The target was the DUF2188 domain-containing protein from Luteibacter.

Target sequence: MSTSSRHMRIYVMHPPEPGADWAVRVDASRPQRFRLEREALTYALRQARINNEAGFKVELRVEDDHGHWRAVAL

Starting minibinder sequence: SRELERRLDRRFEEYVRRHPEERERAEYAHRRIINFLREEPDADVGAMIDEAAKFLPDFRRAMKEVYEEYVRELQ

Backbone model:
């Protein structure tokens, strides 16, 4: 069943190995990559604002360095 | 799901047995995949496999095969 959802998730993914990039995935899009965590978080928050203004309820998830996920209040 | 988790765990153990030189890196990638599966139940696990195993192409393939087979069985 297809649903007409106004929800989306943004994932900030920790680098898979030392020296690799952070990745931000907005819903089902291809990931955008960033060298620094701060850059990834800035992009993710900007995307959350843009999509919230477009009518989505946005949930932001950030992975820590142990592989666990946290919800970030918007 | 618990069944997908068991299949991923089983293939992971088989993989590291056959590829001991990748054990530490595959263990980290596997932990991230399992944590994602448990903590984000509505999420696209296939995308997490791609990211977590980005630099382990043989491991990525092994995990993706398990995931894709499981998804096909649900349809």
């Amino acid at each position: 069943m297809s649903t007409s959802s106004r929800h989306m998730r943004i994932y900030v993914m920790h680098p898979p190995e030392p020296g690799a990039d952070w990745a931000v995935r907005v819903d089902a899009s291809r990931p955008q990559r960033f060298r620094l965590e701060r850059e990834a978080l800035t992009y993710a928050l900007r995307q959350a604002r843009i999509n919230n203004e477009a009518g989505f309820k946005v949930e932001l998830r950030v992975e820590d360095d142990h592989g666990h996920w946290r919800a970030v209040a918007l | 799901s618990r069944e997908l988790e068991r299949r991923l765990d089983r293939r992971f153990e088989e993989y590291v047995r056959r590829h001991p030189e990748e054990r530490e890196r595959a263990e980290y990638a596997h932990r991230r995949i399992i944590n994602f599966l448990r903590e984000e139940p509505d999420a696209d696990v296939g995308a997490m496999i791609d990211e977590a195993a980005k630099f382990l192409p043989d491991f990525r393939r092994a995990m993706k095969e398990v995931y894709e087979e499981y998804v096909r069985e649900l349809q």

All structures and outcomes described here were computed by a predictive model rather than measured, and real binding may differ.

## Candidate 1: position 39

The first substitution was E to K at position 39, in helix 2 of the starting design, which served as the initial template. The glutamate lay against target H68, hydrogen bonding to it and to the backbone of target W69. The modelled interface deteriorated, and the template was kept. Lysine made neither bond and only grazed W69, while binder D44 lost its salt bridge to target R25. Unlike a carboxylate, its ammonium group cannot accept hydrogen bonds, a likely handicap here.

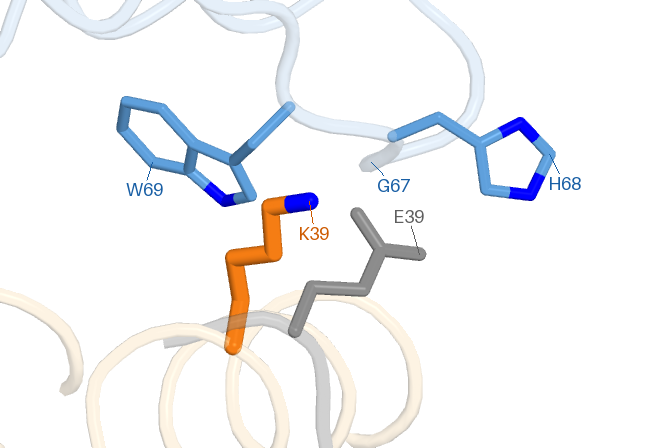
E to K at position 39, with the old side chain in gray, the new one in orange and target G67, H68 and W69 in blue. The close-ups each come from a single predicted structure, whose polar contacts are dashed; the discussion ignores those that don't recur across predictions.

## Candidate 2: position 47

In helix 3, A to Y at position 47 enlarged a residue that touched target R25. The substitution was predicted to be beneficial, and this candidate became the template. Tyrosine met the same arginine, probably covering more of it than a methyl group could. The gain came despite the loss of the salt bridge between binder D44 and target R25.

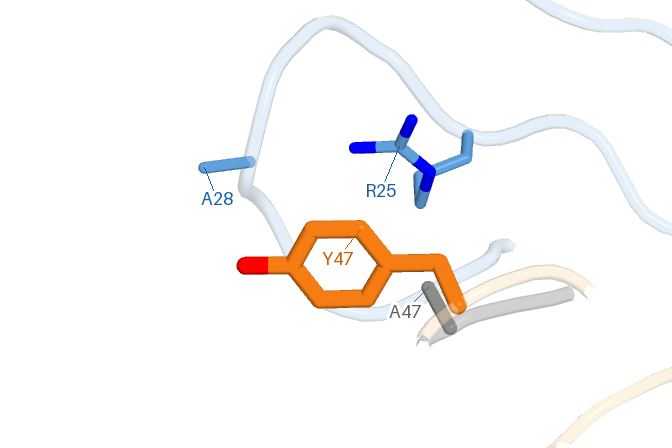
A to Y at position 47, beside target R25 and A28.

## Candidate 3: position 36

The phenylalanine replaced in F to W at position 36 projected from helix 2 onto target Y11 and W69. With this change the modelled interface deteriorated sharply. Tryptophan kept both partners and reached target M13, and new contacts appeared elsewhere, but binder E39 lost its hold on target H68 and W69. The larger ring may have fitted only by disturbing its neighbours.

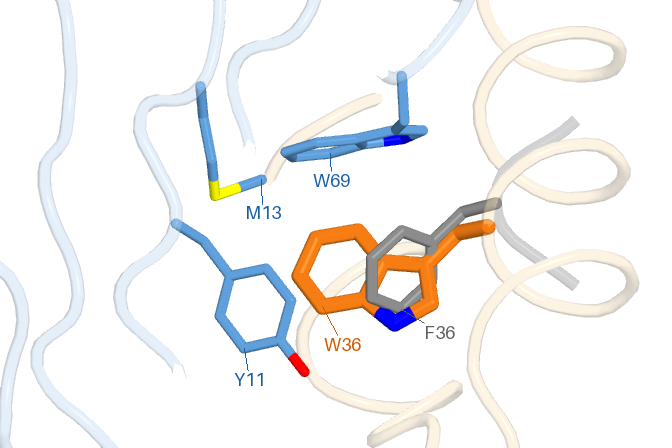
F to W at position 36, among target Y11, M13 and W69.

## Candidate 4: position 51

E to R at position 51 reversed a charge in helix 3, where the glutamate had rested on target M13 and A23 and formed a salt bridge with target R33. This was predicted to be strongly deleterious. Arginine preserved the packing and hydrogen bonded to the target backbone at M13, H14 and D21, but the salt bridge was gone, as were the hydrogen bonds of binder E39. The new bonds apparently could not make up for placing a positive charge near R33.

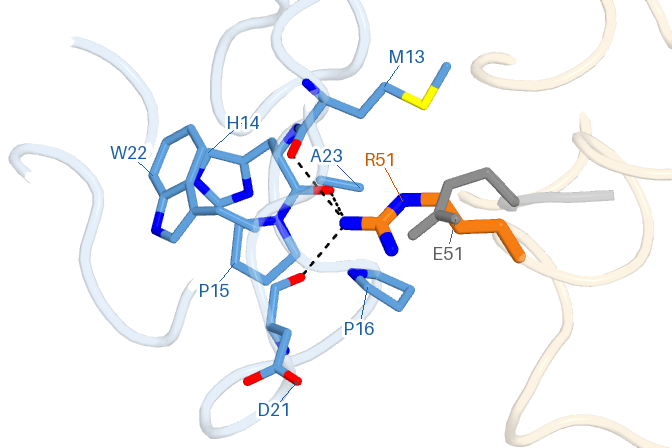
E to R at position 51, with target residues including M13, H14, D21 and A23.

## Candidate 5: position 32

Binder R32, in helix 2, formed hydrogen bonds to the backbone of target H14 and P15 and a salt bridge with target E63. When R to A at position 32 cut it back to a methyl group, the modelled interface deteriorated severely. The binder could no longer be placed reliably on the target, so no new contacts could be assigned. The arginine probably acted as an anchor, tying together parts of the target that are distant in sequence.

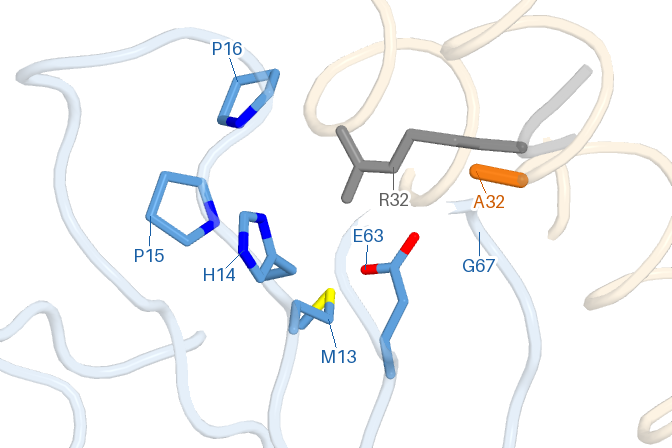
R to A at position 32, with target residues including H14, P15 and E63.

## Candidate 6: position 39

E to D at position 39 shortened the helix 2 side chain that bonded to target H68 and the backbone of target W69. The modelled interface improved, and the aspartate was carried into the template. It gave up H68 but kept the backbone bond and settled against W69, while binder K54 gained contact with target P16. A shorter linker may have presented the same charge with less flexibility to lose.

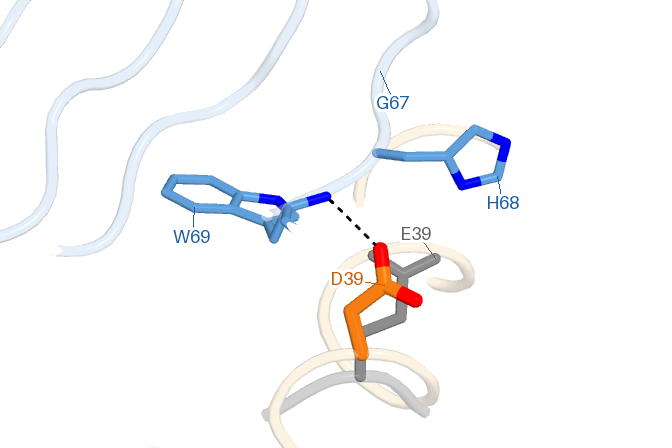
E to D at position 39, alongside target G67, H68 and W69.

## Candidate 7: position 40

In the loop after helix 2, E to N at position 40 removed an acid that formed salt bridges with target R9 and R61 and leaned on target R61 and W69. The change was predicted to be beneficial and entered the template. Asparagine hydrogen bonded to R61 and stayed against W69, and binder A43 came into contact with target Y11. Salt bridges near solvent often contribute little, and the smaller residue may have let the loop sit more snugly.

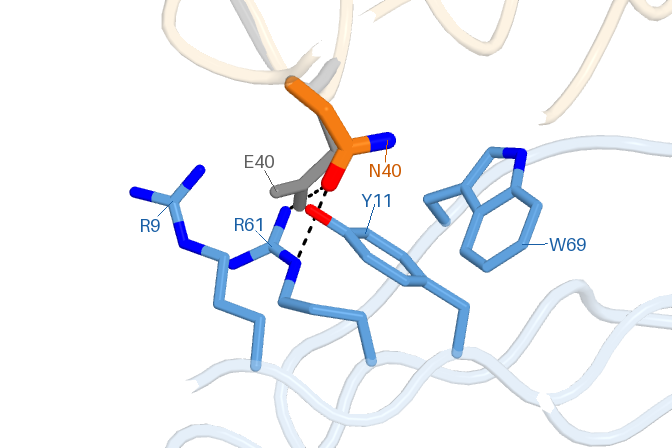
E to N at position 40, near target R9, Y11, R61 and W69.

## Candidate 8: position 47

By now the tyrosine in helix 3 touched target Y11, R25 and A28. Y to I at position 47 was predicted to be neutral, so the template kept tyrosine. Isoleucine retained Y11 and R25 and exchanged A28 for target M13, while binder E51 lost contact with target A23. A branched aliphatic group seemed to cover this patch about as well as a ring.

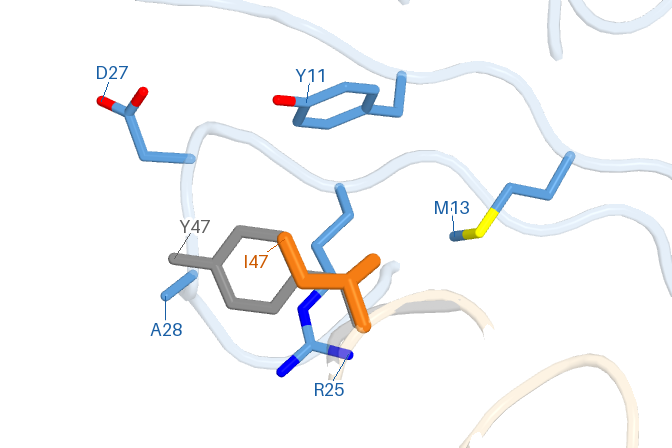
Y to I at position 47, with target Y11, M13, R25, D27 and A28.

## Candidate 9: position 42

D to S at position 42 altered a loop residue that formed a salt bridge with target R9. The modelled interface was neither better nor worse, and the template stood. Serine engaged the same arginine through a hydrogen bond, suggesting that a full charge offered little advantage here.

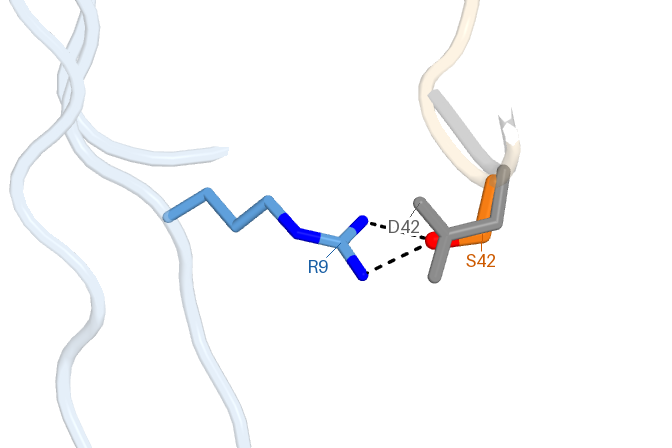
D to S at position 42, next to target R9.

## Candidate 10: position 54

Binder K54, in the loop after helix 3, lay against target P16 and R33, bringing like charges close together. K to L at position 54 was predicted to be neutral and was not adopted. Leucine touched only P16. Any relief from repulsion may have been offset by the lost contact with R33.

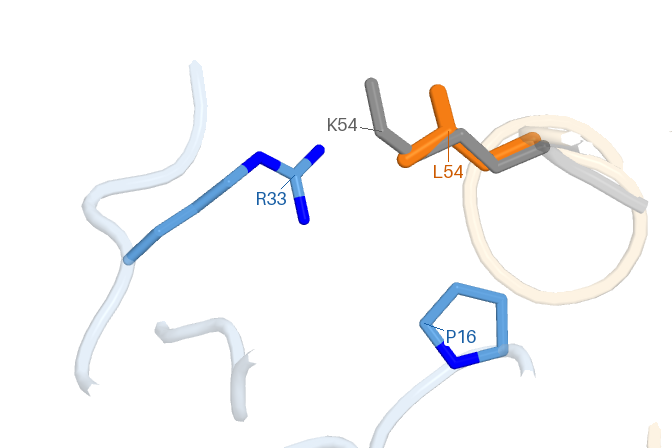
K to L at position 54, with target P16 and R33.

## Candidate 11: position 55

F to Y at position 55 added a hydroxyl to a loop residue resting on target P16, E17 and A20. The modelled interface held level, leaving the template as it was. Tyrosine kept P16 and E17 but not A20, and its hydroxyl found no bonding partner on the target, which may explain the absence of a gain.

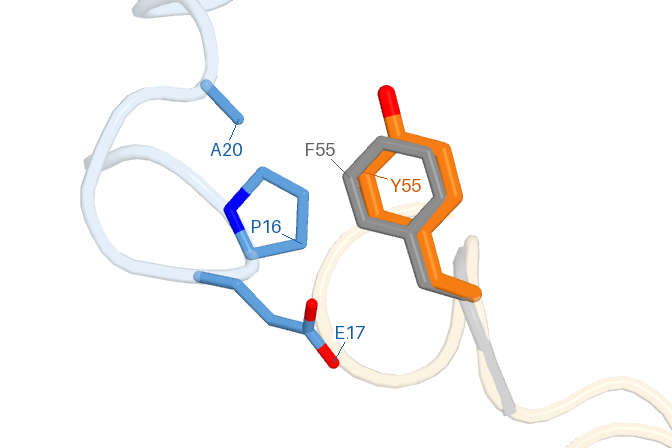
F to Y at position 55, beside target P16, E17 and A20.

## Candidate 12: position 36

The same chemical change, F to Y at position 36, was made to the helix 2 ring that met target Y11 and W69. The prediction was a strongly deleterious effect. Tyrosine kept both partners, but binder R32 lost its packing against target H14 and its bond to the target P15 backbone, and binder N40 parted from W69. New contacts with target E63 and D65 did not compensate. As with tryptophan, the site seemed unable to take a larger group without unsettling the surroundings.

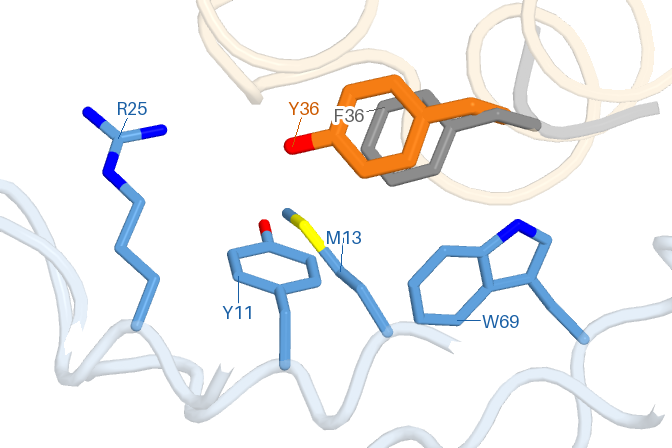
F to Y at position 36, among target Y11, M13, R25 and W69.

## Candidate 13: position 47

Y to H at position 47 put a smaller, more polar ring where tyrosine had spanned target Y11, R25 and A28. The substitution was predicted to be neutral, and tyrosine stayed. Histidine touched only R25, and binder A43 and E51 lost contact with target Y11 and A23, respectively. Since tyrosine, isoleucine and histidine fared alike, offering R25 more bulk than alanine was probably what mattered.

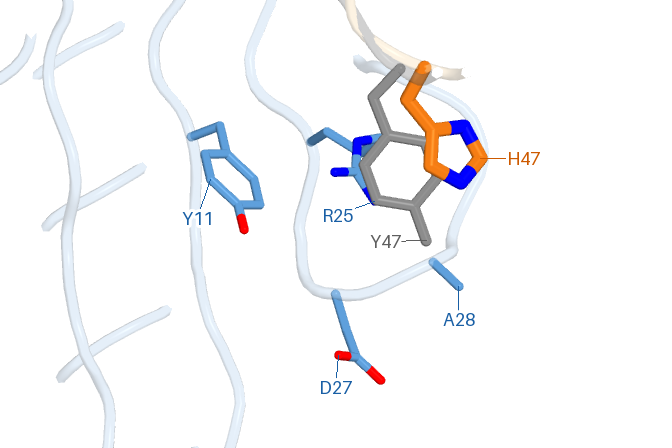
Y to H at position 47, with target Y11, R25, D27 and A28.

## Candidate 14: position 52

Binder A52, in helix 3, made only glancing contact with target P16. After A to W at position 52, the modelled interface deteriorated markedly. The indole reached target M13, E63 and W69, but binder N40 lost W69, and binder A43 and Y47 lost target Y11, which met binder M48 instead. This rearrangement suggested that the ring had wedged into a space too small for it.

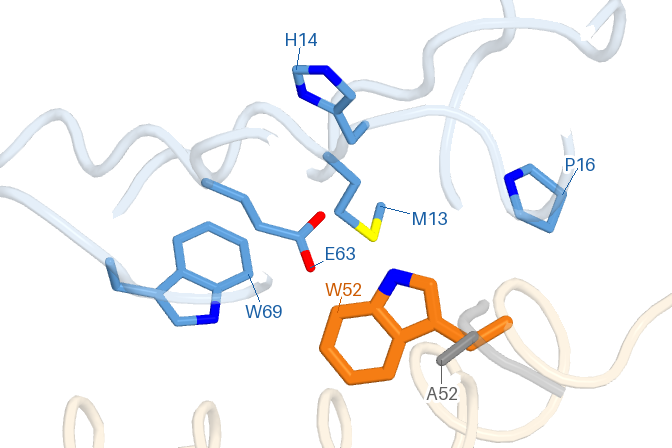
A to W at position 52, near target M13, H14, P16, E63 and W69.

## Candidate 15: position 48

M to F at position 48 exchanged a flexible helix 3 side chain, lying on target M13 and W69, for a rigid ring. Its predicted effect was neutral, and methionine was retained. Phenylalanine had the same partners, although binder A43 and Y47 slipped from target Y11 and binder E51 from target A23. Either hydrophobic residue appeared adequate for this surface.

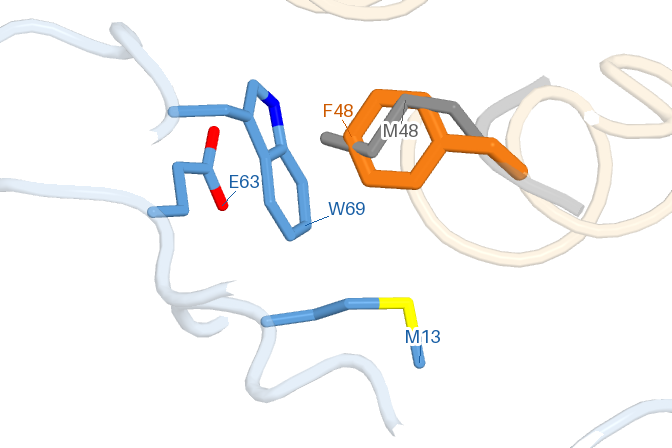
M to F at position 48, with target M13, E63 and W69.

## Candidate 16: position 55

F to H at position 55 again varied the loop residue covering target P16, E17 and A20. The modelled interface fared about the same, and the template was unchanged. Histidine contacted only E17, to which it formed a hydrogen bond. That bond may have balanced the loss of nonpolar contact.

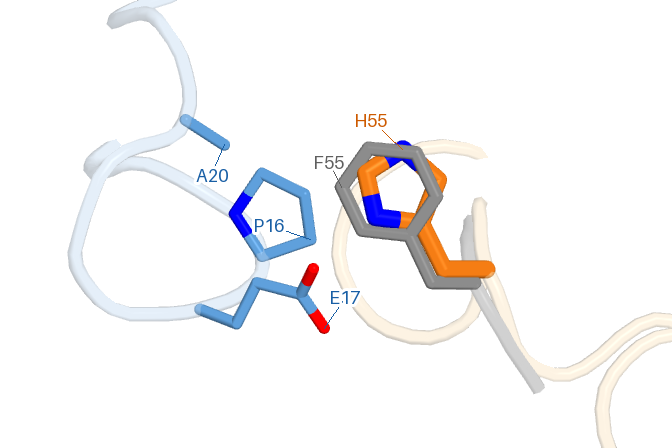
F to H at position 55, beside target P16, E17 and A20.

## Candidate 17: position 51

E to R at position 51 recurred, now in a template carrying D39 and N40. The glutamate still touched target M13 and A23 and paired with target R33. Once more the substitution was predicted to be strongly deleterious. Arginine bonded to the backbone of target H14 and D21 and reached target P16, but its charge sat close to R33, and binder R32, N40 and A43 each lost packing. The similar result in both templates pointed to charge mismatch, though greater length may also have contributed.

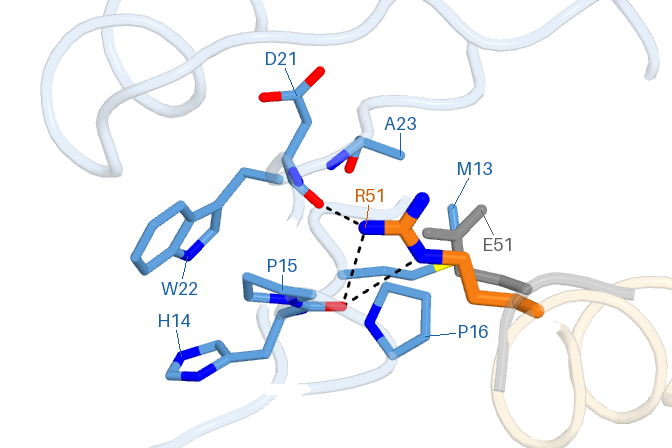
E to R at position 51, with target residues including M13, H14, P16, D21 and A23.

## Candidate 18: position 39

D to N at position 39 replaced an acid with an amide of nearly the same shape. The aspartate had lain against target W69 and hydrogen bonded to its backbone. The modelled interface deteriorated greatly. Asparagine still touched W69 but lacked that bond, while its own backbone bonded to target R61; binder N35 and N40 also lost packing against target G67 and W69, respectively. Together with the lysine result, this suggested that the site called for a carboxylate, a stronger acceptor than an amide.

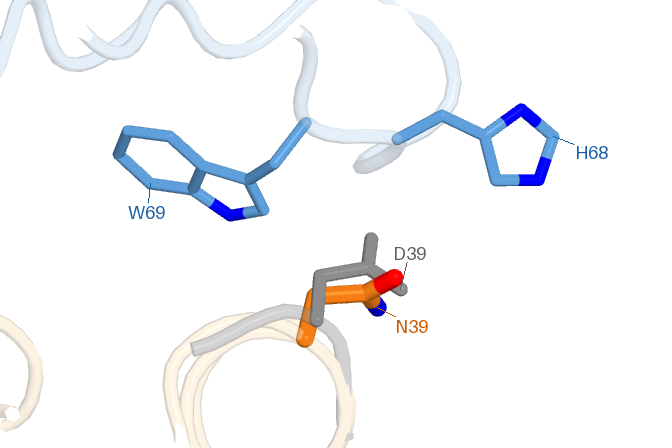
D to N at position 39, next to target H68 and W69.

## The resulting design

Candidate 7 was the best design overall, combining A to Y at position 47, E to D at position 39 and E to N at position 40. Its interface was modelled with confidence and was predicted to be far better than that of the starting design.

Final sequence: SRELERRLDRRFEEYVRRHPEERERAEYAHRRIINFLRDNPDADVGYMIDEAAKFLPDFRRAMKEVYEEYVRELQ

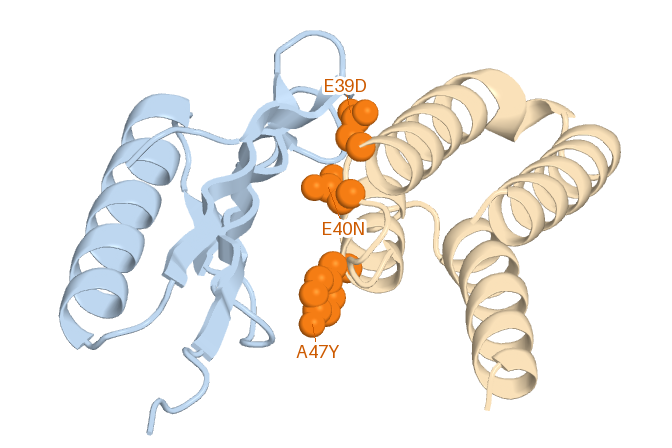
The whole final complex, with the target in pale blue, the binder in pale orange and the side chains that differ from the start as orange spheres.

## What the target asked of a binder

The predictions favored an interface carried by binder positions 32, 36, 39 and 51. They called for arginine at 32, linking the target backbone at H14 and P15 to target E63, and phenylalanine at 36, against target Y11 and W69. Acids were preferred at the other two: aspartate, ahead of glutamate, at 39 for the backbone of target W69, and glutamate at 51 opposite target R33.

Around these, the models favored asparagine over glutamate at binder position 40 and something larger than alanine at 47, and accepted methionine or phenylalanine at 48. Loop positions 42, 54 and 55 tolerated the substitutions tried without gaining from them.

The changes predicted to do harm were truncating the arginine at 32, enlarging the ring at 36, replacing the small residue at 52 with tryptophan, removing the negative charge at 39 and reversing it at 39 or 51. Several of these made new contacts of their own, but the predictions favored keeping the central side chains matched to the target in size and charge.